# Swapping antibody residues against an SHSP domain-containing protein

The target is an SHSP domain-containing protein from Acidobacteriota: MEQKKGTPASEAAASVERVTEPKATIKIEGQEFELDAALAQEDKTLKVVLQPHFASVENANITREVKEGKLTVTIVKRAQHKGAR

The starting antibody Fv, with each chain numbered sequentially: VH: QVQLVQSGAEVKKPGASVKVSCRASGYIFKGFYMSWVRQAPGQGLEWMGWIRISNGETDYSQKLQGRVTMTTDTSTNTVYMELRTLQSDDTAVYYCARDYPIFYGGGRTLIIAVWGQGTTVTVSS VL: DVVMTQSPLSLPVTLGQPASISCRSSQSLLHSNGNNFLNWFQQGPGQSPRRLIYKASNRYSGVPDRFSGSGSGTDFTLKISRVEAEDVGVYYCMQNLHEPHTFGGGTKVEIK

The two are predicted to dock like this:
């Protein structure tokens, strides 16, 4: 009775740990605060919210971790693209 | 680009109701709040309340409690503000404003980012 | 509610000269994290308000360098180093630390 996954329209939404907690933790430029999780789940929305306050977000590495339904977003200034500097 | 486009001007009689719409273009809706702020002629800005778009939760100014209702329609990216039992001193320009909270250790700090063009509501007999 | 008091109410300024606007709050806006939750908005004639300054002294993207904010606690100032014609309008401070968030009464800047 296991239903096969792989439907393109739903695989991102259904496949892994879901965000169930209403607030997400944001870590950027040595600061930590919370946003509504809906603002933190997609890069486009998150950048709209953060760019006026943290211009570095535009070229940052953004990583997401979900643990027990809680989203944590870590934003780190991107290194020079020509290698490991 | 985010734009908030509001419905057109309204002329109402005392005792009537008005319902102002605010449509967001683009990516905005579920993760944001919408605040409503009004400005009577020649006066400053007065916060009316906010609505959390994801779940419809609202908080209204005490002055307007009982007369104001804010709602959302996620299918059209639209927020509505209805003000009932209009009086002449409700004559104002009504603005919607995209808003969002930042939480610093338990406190909610709302950030008003983008404003609609305003909707003039005139209440006269 | 936190009362925000602006002065002056009207500020006629000669083009190219500085302008200074004061905002006082009835309660401290200094958060334990060291930030002051005081914002400035500008509303040009017939226009919607636009944001200028957040956390007392930080300009939003696109706001000219001639605008600067300062202050802490209960006393805050917005300065325009050289007023240009486009700077006319009403300036509002707003606190967003204490609910309900409240606006000052406004300061009208006009060219004399």
């Amino acid at each position: 009775m296991e239903q096969k996954k792989g439907t393109p329209a739903s695989e991102a939404a259904a496949s892994v740990e879901r965000v169930t907690e209403p607030k997400a933790t944001i870590k950027i430029e040595g600061q930590e605060f919370e946003l509504d999780a809906a603002l933190a789940q997609e890069d486009k929305t998150l950048k709209v919210v953060l760019q006026p306050h943290f211009a570095s977000v535009e070229n940052a590495n953004i990583t997401r971790e979900v643990k027990e339904g809680k989203l944590t977003v870590t934003i780190v200034k991107r290194a020079q693209h020509k290698g490991a500097r | 680009q985010v734009q908030l486009v509001q419905s057109g001007a309204e002329v109402k009689k005392p005792g009537a109701s008005v319902k102002v719409s605010c449509r967001a273009s683009g990516y905005i809706f579920k993760g944001f709040y919408m605040s409503w702020v009004r400005q009577a002629p020649g006066q400053g800005l007065e916060w009316m309340g906010w609505i959390r778009i994801s779940n419809g939760e609202t908080d209204y100014s005490q002055k307007l409690q009982g007369r104001v209702t804010m709602t959302t329609d996620t299918s059209t990216n639209t927020v509505y503000m209805e003000l009932r039992t209009l009086q002449s001193d409700d004559t104002a320009v009504y603005y919607c404003a995209r808003d969002y909270p930042i939480f610093y250790g338990g406190g909610r700090t709302l950030i008003i980012a983008v404003w609609g063009q305003g909707t003039t509501v005139t209440v006269s007999s | 509610d936190v009362v925000m008091t602006q002065s002056p109410l009207s500020l006629p300024v000669t083009l190219g000269q500085p302008a200074s606007i004061s905002c006082r709050s009835s309660q401290s806006l200094l958060h334990s994290n060291g930030n002051n939750f005081l914002n400035w908005f500008q509303q040009g004639p017939g226009q919607s308000p636009r944001r200028l300054i957040y956390k007392a002294s930080n300009r939003y993207s696109g706001v000219p360098d001639r605008f600067s904010g300062s202050g802490s606690g209960t006393d805050f100032t917005l300065k325009i180093s050289r007023v240009e014609a486009e700077d006319v309008g009403v300036y509002y401070c707003m606190q967003n630390l204490h609910e309900p968030h409240t606006f000052g009464g406004g300061t009208k800047v006009e060219i004399k």

Every structure and every effect on binding described here is a computed prediction, not a measurement.

## Mutant 1

What happens when heavy Y27S, Y100R and F103W and light Y54H replace aromatics touching target V48, V49, E34 and H53, respectively?

The mutant scores far below the starting design, with no reliable pose. Putting a charge beside the target's nonpolar V49 may contribute.

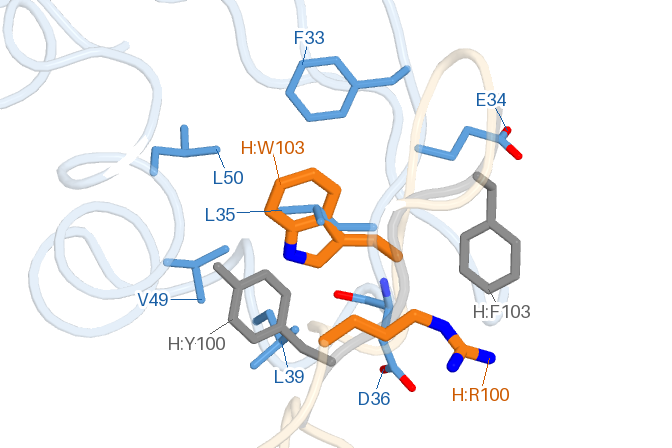
Heavy F103W and Y100R are overlaid on the earlier pose near target E34, L39 and V49, with old side chains gray, new ones orange and target residues blue. Throughout, dashed lines are the polar contacts of just the one model drawn; the text counts only contacts that most of the models share.

## Mutant 2

Heavy F32 and Y100 rest on target L39 and V49, while heavy S54 grazes target D36. How do heavy F32H, S54A and Y100N fare?

They score far below the start. The complex is uncertain, but the more polar histidine and asparagine probably suit this hydrophobic patch poorly.

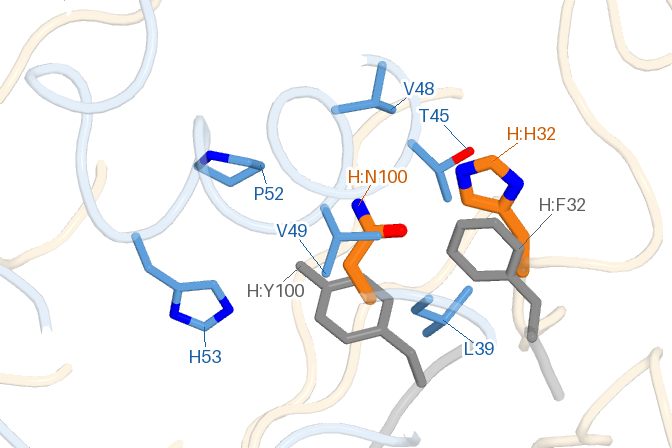
Heavy Y100N and F32H are shown near target L39 and V49.

## Mutant 3

Heavy F29 has no steady target contact, and heavy Y104 lies against target F33. What comes of heavy F29L with Y104W?

This pair scores above the start, and both swaps carry forward. Heavy W104 keeps target F33 and adds H53 and F54, while light S61 gains target P52. The larger ring plausibly covers more aromatic surface, though neither swap is tested alone.

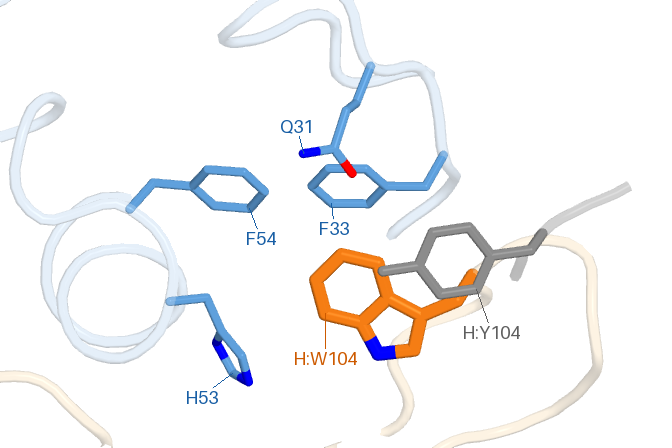
Heavy Y104W appears beside target F33, H53 and F54.

## Mutant 4

Heavy F32 meets target L39, T45 and V49; heavy F103 meets target K23 and E34; heavy I111 brushes target H53. What do heavy F32L, F103M and I111L do?

The result scores far below the best design so far and cannot be placed confidently. All three remain hydrophobic, so shape may matter too.

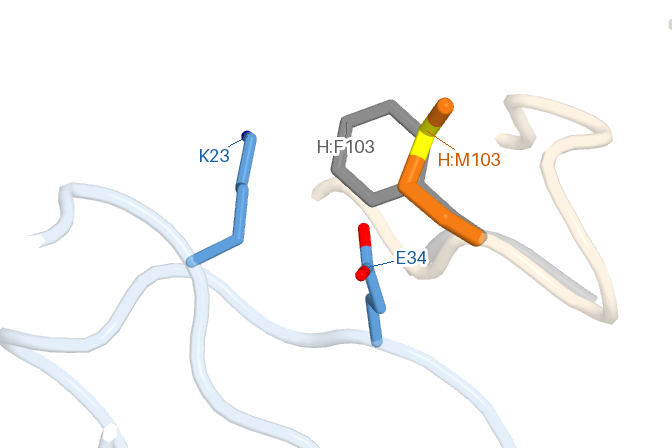
Heavy F103M is shown with target K23 and E34.

## Mutant 5

Heavy P101 skims target L35, and heavy W104 covers target F33, H53 and F54. How does heavy P101L with W104V compare?

It scores far below the best design so far. No dependable pose emerges; lost aromatic surface or an altered CDR-H3 loop shape could be responsible.

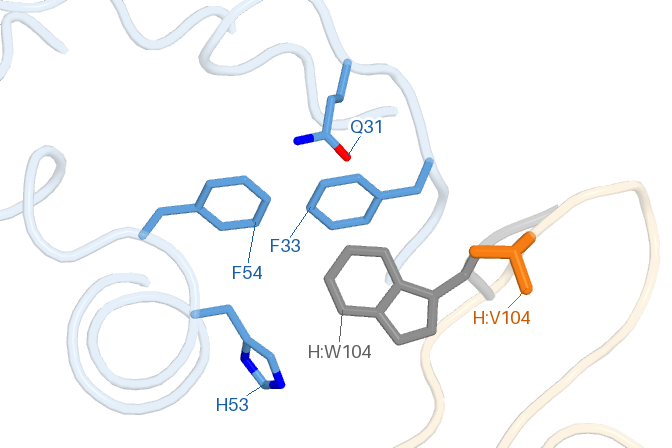
Heavy W104V is overlaid on the earlier pose near target F33, H53 and F54.

## Mutant 6

What if heavy W104Y restores tyrosine at that same patch, while light N35Y changes a residue with no steady contact?

The mutant scores below the best design so far. Heavy Y104 retains only target F33, and light Y35 just reaches target Q31. This supports a contribution from tryptophan's wider reach.

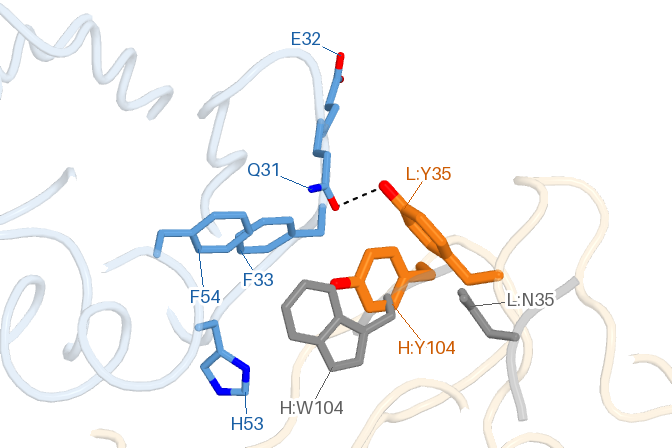
Heavy W104Y and light N35Y appear near target Q31, F33 and H53.

## Mutant 7

Heavy R52 forms a salt bridge with target D36, while heavy Y100, F103 and W104 touch target V49, E34 and F33, respectively. What follows from heavy R52N, Y100I, F103D and W104Y?

Together they score far below the best design so far, leaving the pose unresolved. Removing a positive charge and adding a negative one may suit the target's acidic D36 and E34 badly.

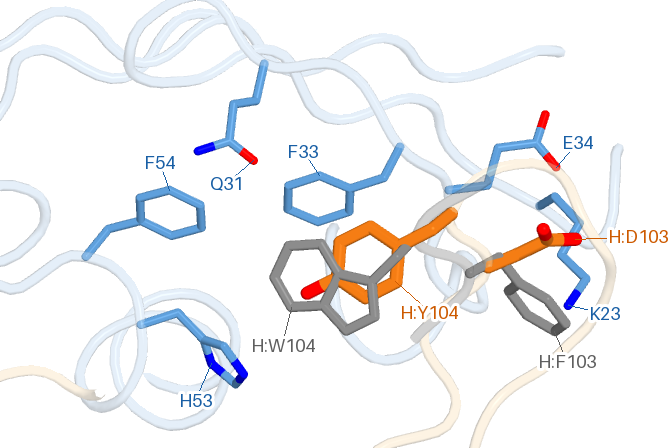
Heavy F103D and W104Y are shown with target K23, F33 and E34.

## Mutant 8

Light Y54 and Y60 lean on target H53, the latter also on P52; heavy N55 has no steady partner. How do heavy N55V and light Y54R and Y60D fare?

They score below the best design so far. Light R54 hydrogen-bonds to target P52 and H53, but light D60 hardly reaches P52, and other contacts with target Q51, P52 and F54 disappear. The new bonds apparently cannot repay those losses.

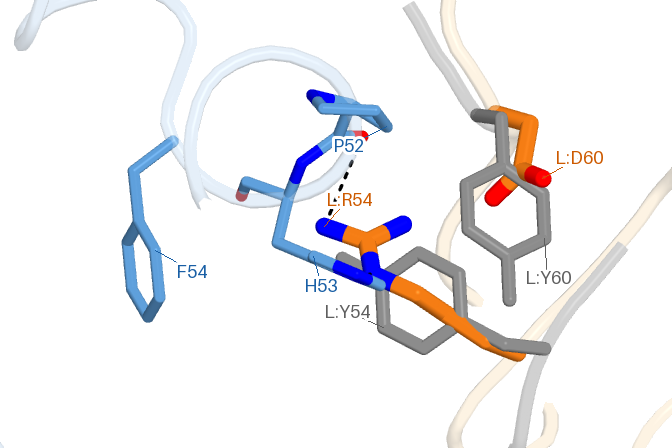
Light Y54R and Y60D appear beside target P52 and H53.

## Mutant 9

Heavy G31 grazes target A38 and L39, heavy R52 pairs with target D36, and heavy I111 and light Y60 border target H53. What about heavy G31D, R52Y and I111F with light Y60E?

This combination scores far below the best design so far. With no trustworthy pose, losing the salt bridge is only one possible cause.

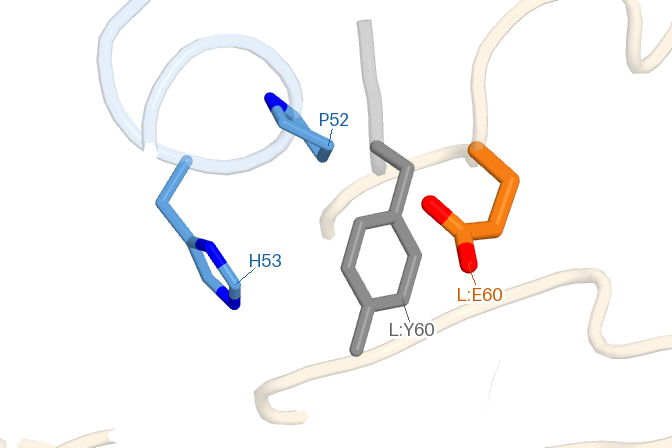
Light Y60E is overlaid on the earlier pose near target P52 and H53.

## Mutant 10

Heavy F32 sits on target L39, T45 and V49, and heavy Y33 hydrogen-bonds to target D36. What do heavy F32R and Y33K bring?

The pair scores far below the best design so far. Its placement is uncertain, but arginine probably fits the largely nonpolar patch poorly.

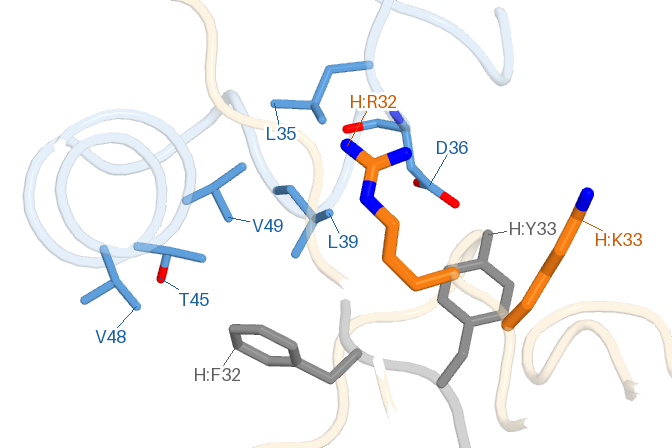
Heavy F32R and Y33K are overlaid on the earlier pose near target D36, L39 and V49.

## Mutant 11

Heavy P101 brushes target L35, and heavy W104 spans target F33, H53 and F54. Where does heavy P101G with W104Y land?

It scores far below the best design so far. Heavy G101 skims target E34, L35 and D36, and heavy Y104 keeps only target F33. The drop exceeds mutant 6's, so glycine may also loosen the loop.

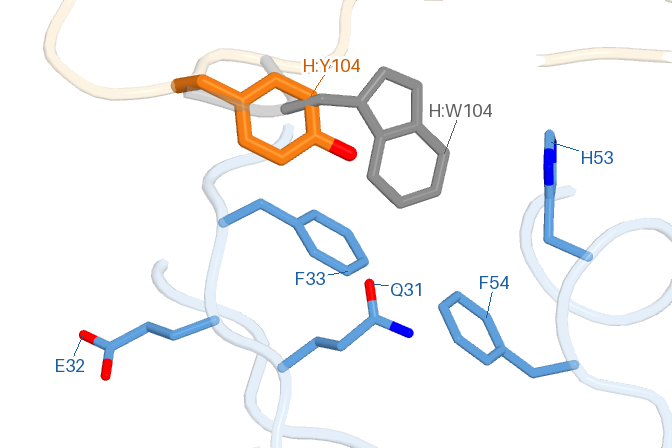
Heavy W104Y is shown near target F33, H53 and F54.

## Mutant 12

Heavy R52 pairs with target D36, and light S61 hydrogen-bonds to the backbone of target Q51 and P52. What changes with heavy R52T and light S61P?

The mutant scores below the best design so far. Light P61 still touches target P52 and heavy I111 settles against target H53, but heavy W104 leaves target F54. The salt bridge and both hydrogen bonds vanish, a likely cost.

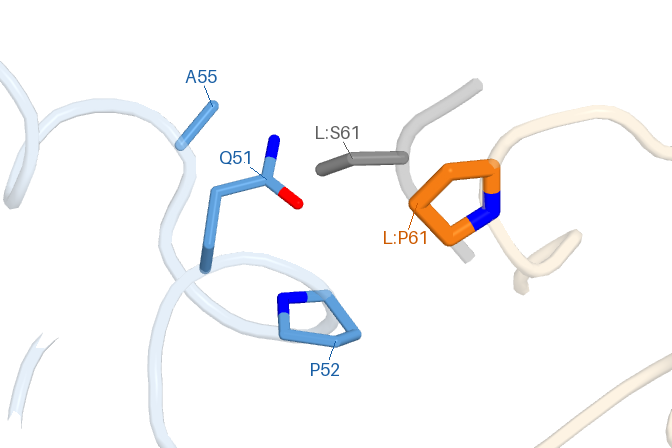
Light S61P appears beside target Q51 and P52.

## Mutant 13

Heavy I102 contacts target F33, L35 and H53, heavy I111 grazes that histidine, and heavy G107 has no steady contact. How do heavy I102F, G107S and I111E compare?

They score above the best design so far, and all three are kept. Heavy F102 rests on target F33, L35 and V49, and heavy E111 hydrogen-bonds to target H53, although heavy W104 loses target F54. Fuller hydrophobic packing and a polar partner for histidine may both help.

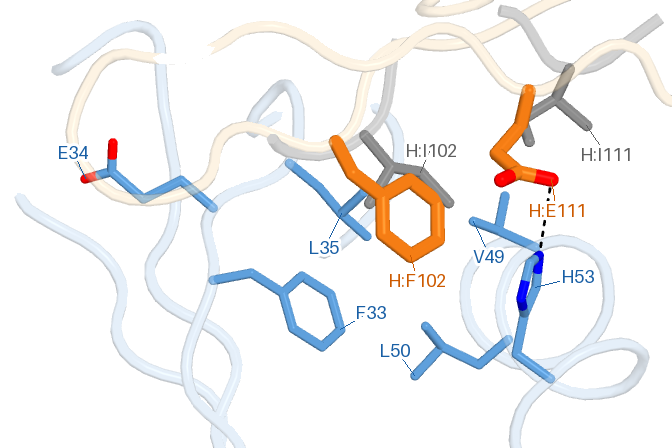
Heavy I102F and I111E are shown with target F33, L35, V49 and H53.

## Mutant 14

Heavy K30 touches target A38, and heavy Y100 covers target L39 and V49, hydrogen-bonding to the latter's backbone. Heavy P101 skims target E34 and L35; heavy I53 lacks steady contact. What results from heavy K30N, I53F, Y100I and P101A?

This mutant scores above the best design so far, so all four swaps carry forward. Heavy I100 keeps only target V49, heavy N30 and A101 make glancing contacts, and heavy F53 makes no steady one. These contacts do not explain the gain.

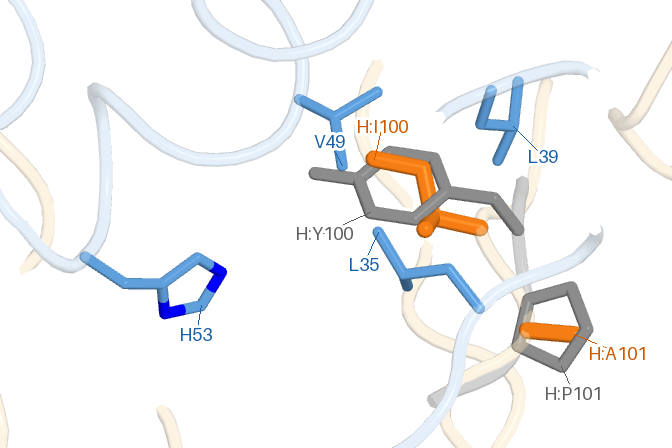
Heavy Y100I and P101A appear near target L35, L39 and V49.

## Mutant 15

Light Y54 lies against target H53, and light S61 now only brushes target Q51 and P52. What do light Y54P and S61R do?

They score about level with the best design so far and are not kept. Light P54 still meets target H53, light R61 meets target Q51, and light N35 gains a hydrogen bond to target Q31. Heavy E111 loses its own to target H53, so gains and losses may cancel.

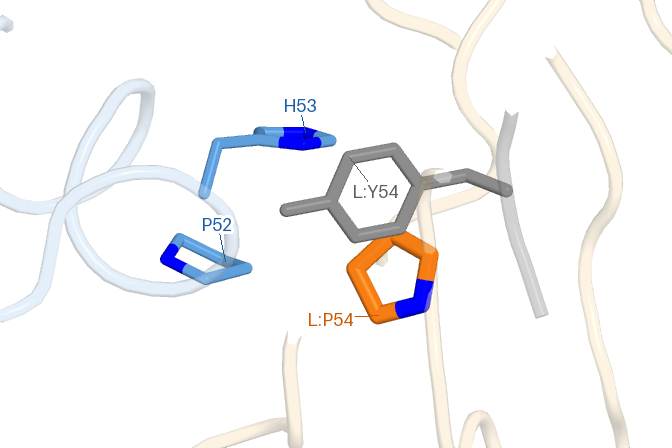
Light Y54P is shown beside target P52 and H53.

## Mutant 16

Heavy F32 and I100 share target V49, heavy F103 contacts target K23 and E34, and heavy E111 hydrogen-bonds to target H53. How do heavy F32I, I100G, F103N and E111S fare?

The set scores far below the best design so far. Heavy N103 holds target E34 but loses K23, and the other three barely reach the target. Smaller side chains probably sacrifice more than heavy V2 and F102 recover through new packing.

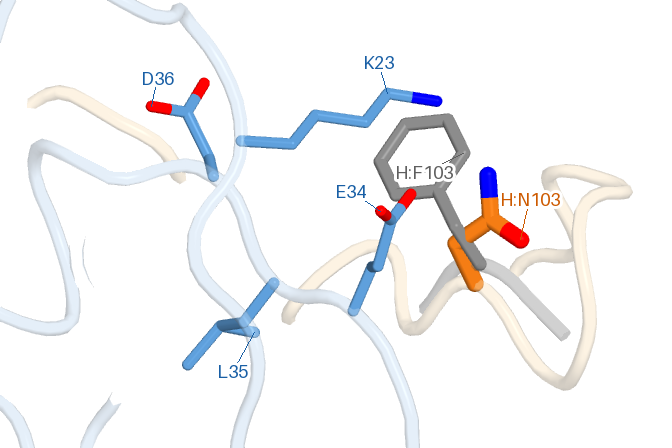
Heavy F103N appears with target K23 and E34.

## Mutant 17

Heavy F103 touches target K23 and E34, heavy W104 touches target F33, and heavy N55 has no steady partner. What comes of heavy N55D, F103D and W104F?

The mutant scores below the best design so far. Heavy F104 retains target F33. Heavy D103 keeps the backbone hydrogen bond but brings its charge near target E34, and heavy R52 loses its salt bridge. Repulsion is a plausible cause.

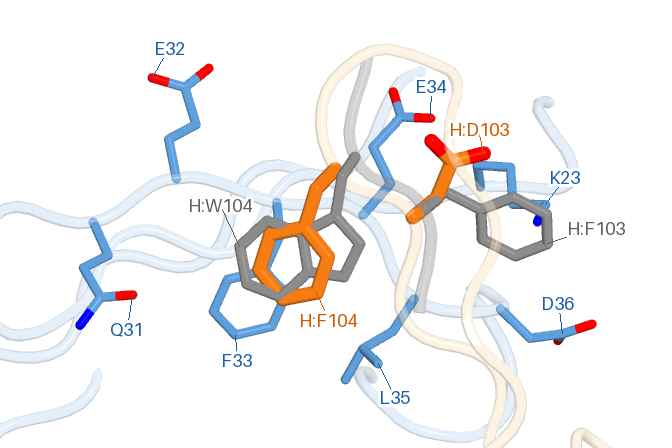
Heavy F103D and W104F are shown near target F33, E34 and D36.

## What this target wants from a binder

Mutant 14 is the overall best, scoring far above the start with a confidently predicted interface. It carries heavy F29L, K30N, I53F, Y100I, P101A, I102F, Y104W, G107S and I111E.

Its sequence: VH: QVQLVQSGAEVKKPGASVKVSCRASGYILNGFYMSWVRQAPGQGLEWMGWIRFSNGETDYSQKLQGRVTMTTDTSTNTVYMELRTLQSDDTAVYYCARDIAFFWGGSRTLEIAVWGQGTTVTVSS VL: DVVMTQSPLSLPVTLGQPASISCRSSQSLLHSNGNNFLNWFQQGPGQSPRRLIYKASNRYSGVPDRFSGSGSGTDFTLKISRVEAEDVGVYYCMQNLHEPHTFGGGTKVEIK

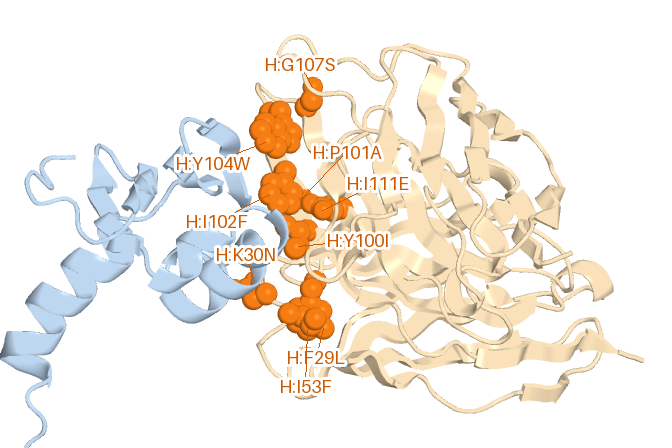
The final complex shows the target in pale blue and the binder in pale orange, with side chains that differ from the start as orange spheres.

Because swaps come in groups, the preference at each position is an inference. The predictions favor hydrophobic cover for the target's helical L39, V48 and V49, from aromatics at heavy 27 and 32 and isoleucine or tyrosine at heavy 100.

Along the target's F33 to D36 strand, they favor the rings of heavy F102, F103 and W104, a backbone hydrogen bond to target E34, and positive heavy R52 opposite target D36. Around target P52 and H53, they favor packing from light R51, Y54 and Y60 plus a hydrogen-bond partner such as heavy E111, though light 54 appears to tolerate proline.

The predictions argue against charged or very small side chains on the hydrophobic patch, acids facing target E34 or P52, glycine at heavy 101, and giving up the heavy chain's central rings or its salt bridge.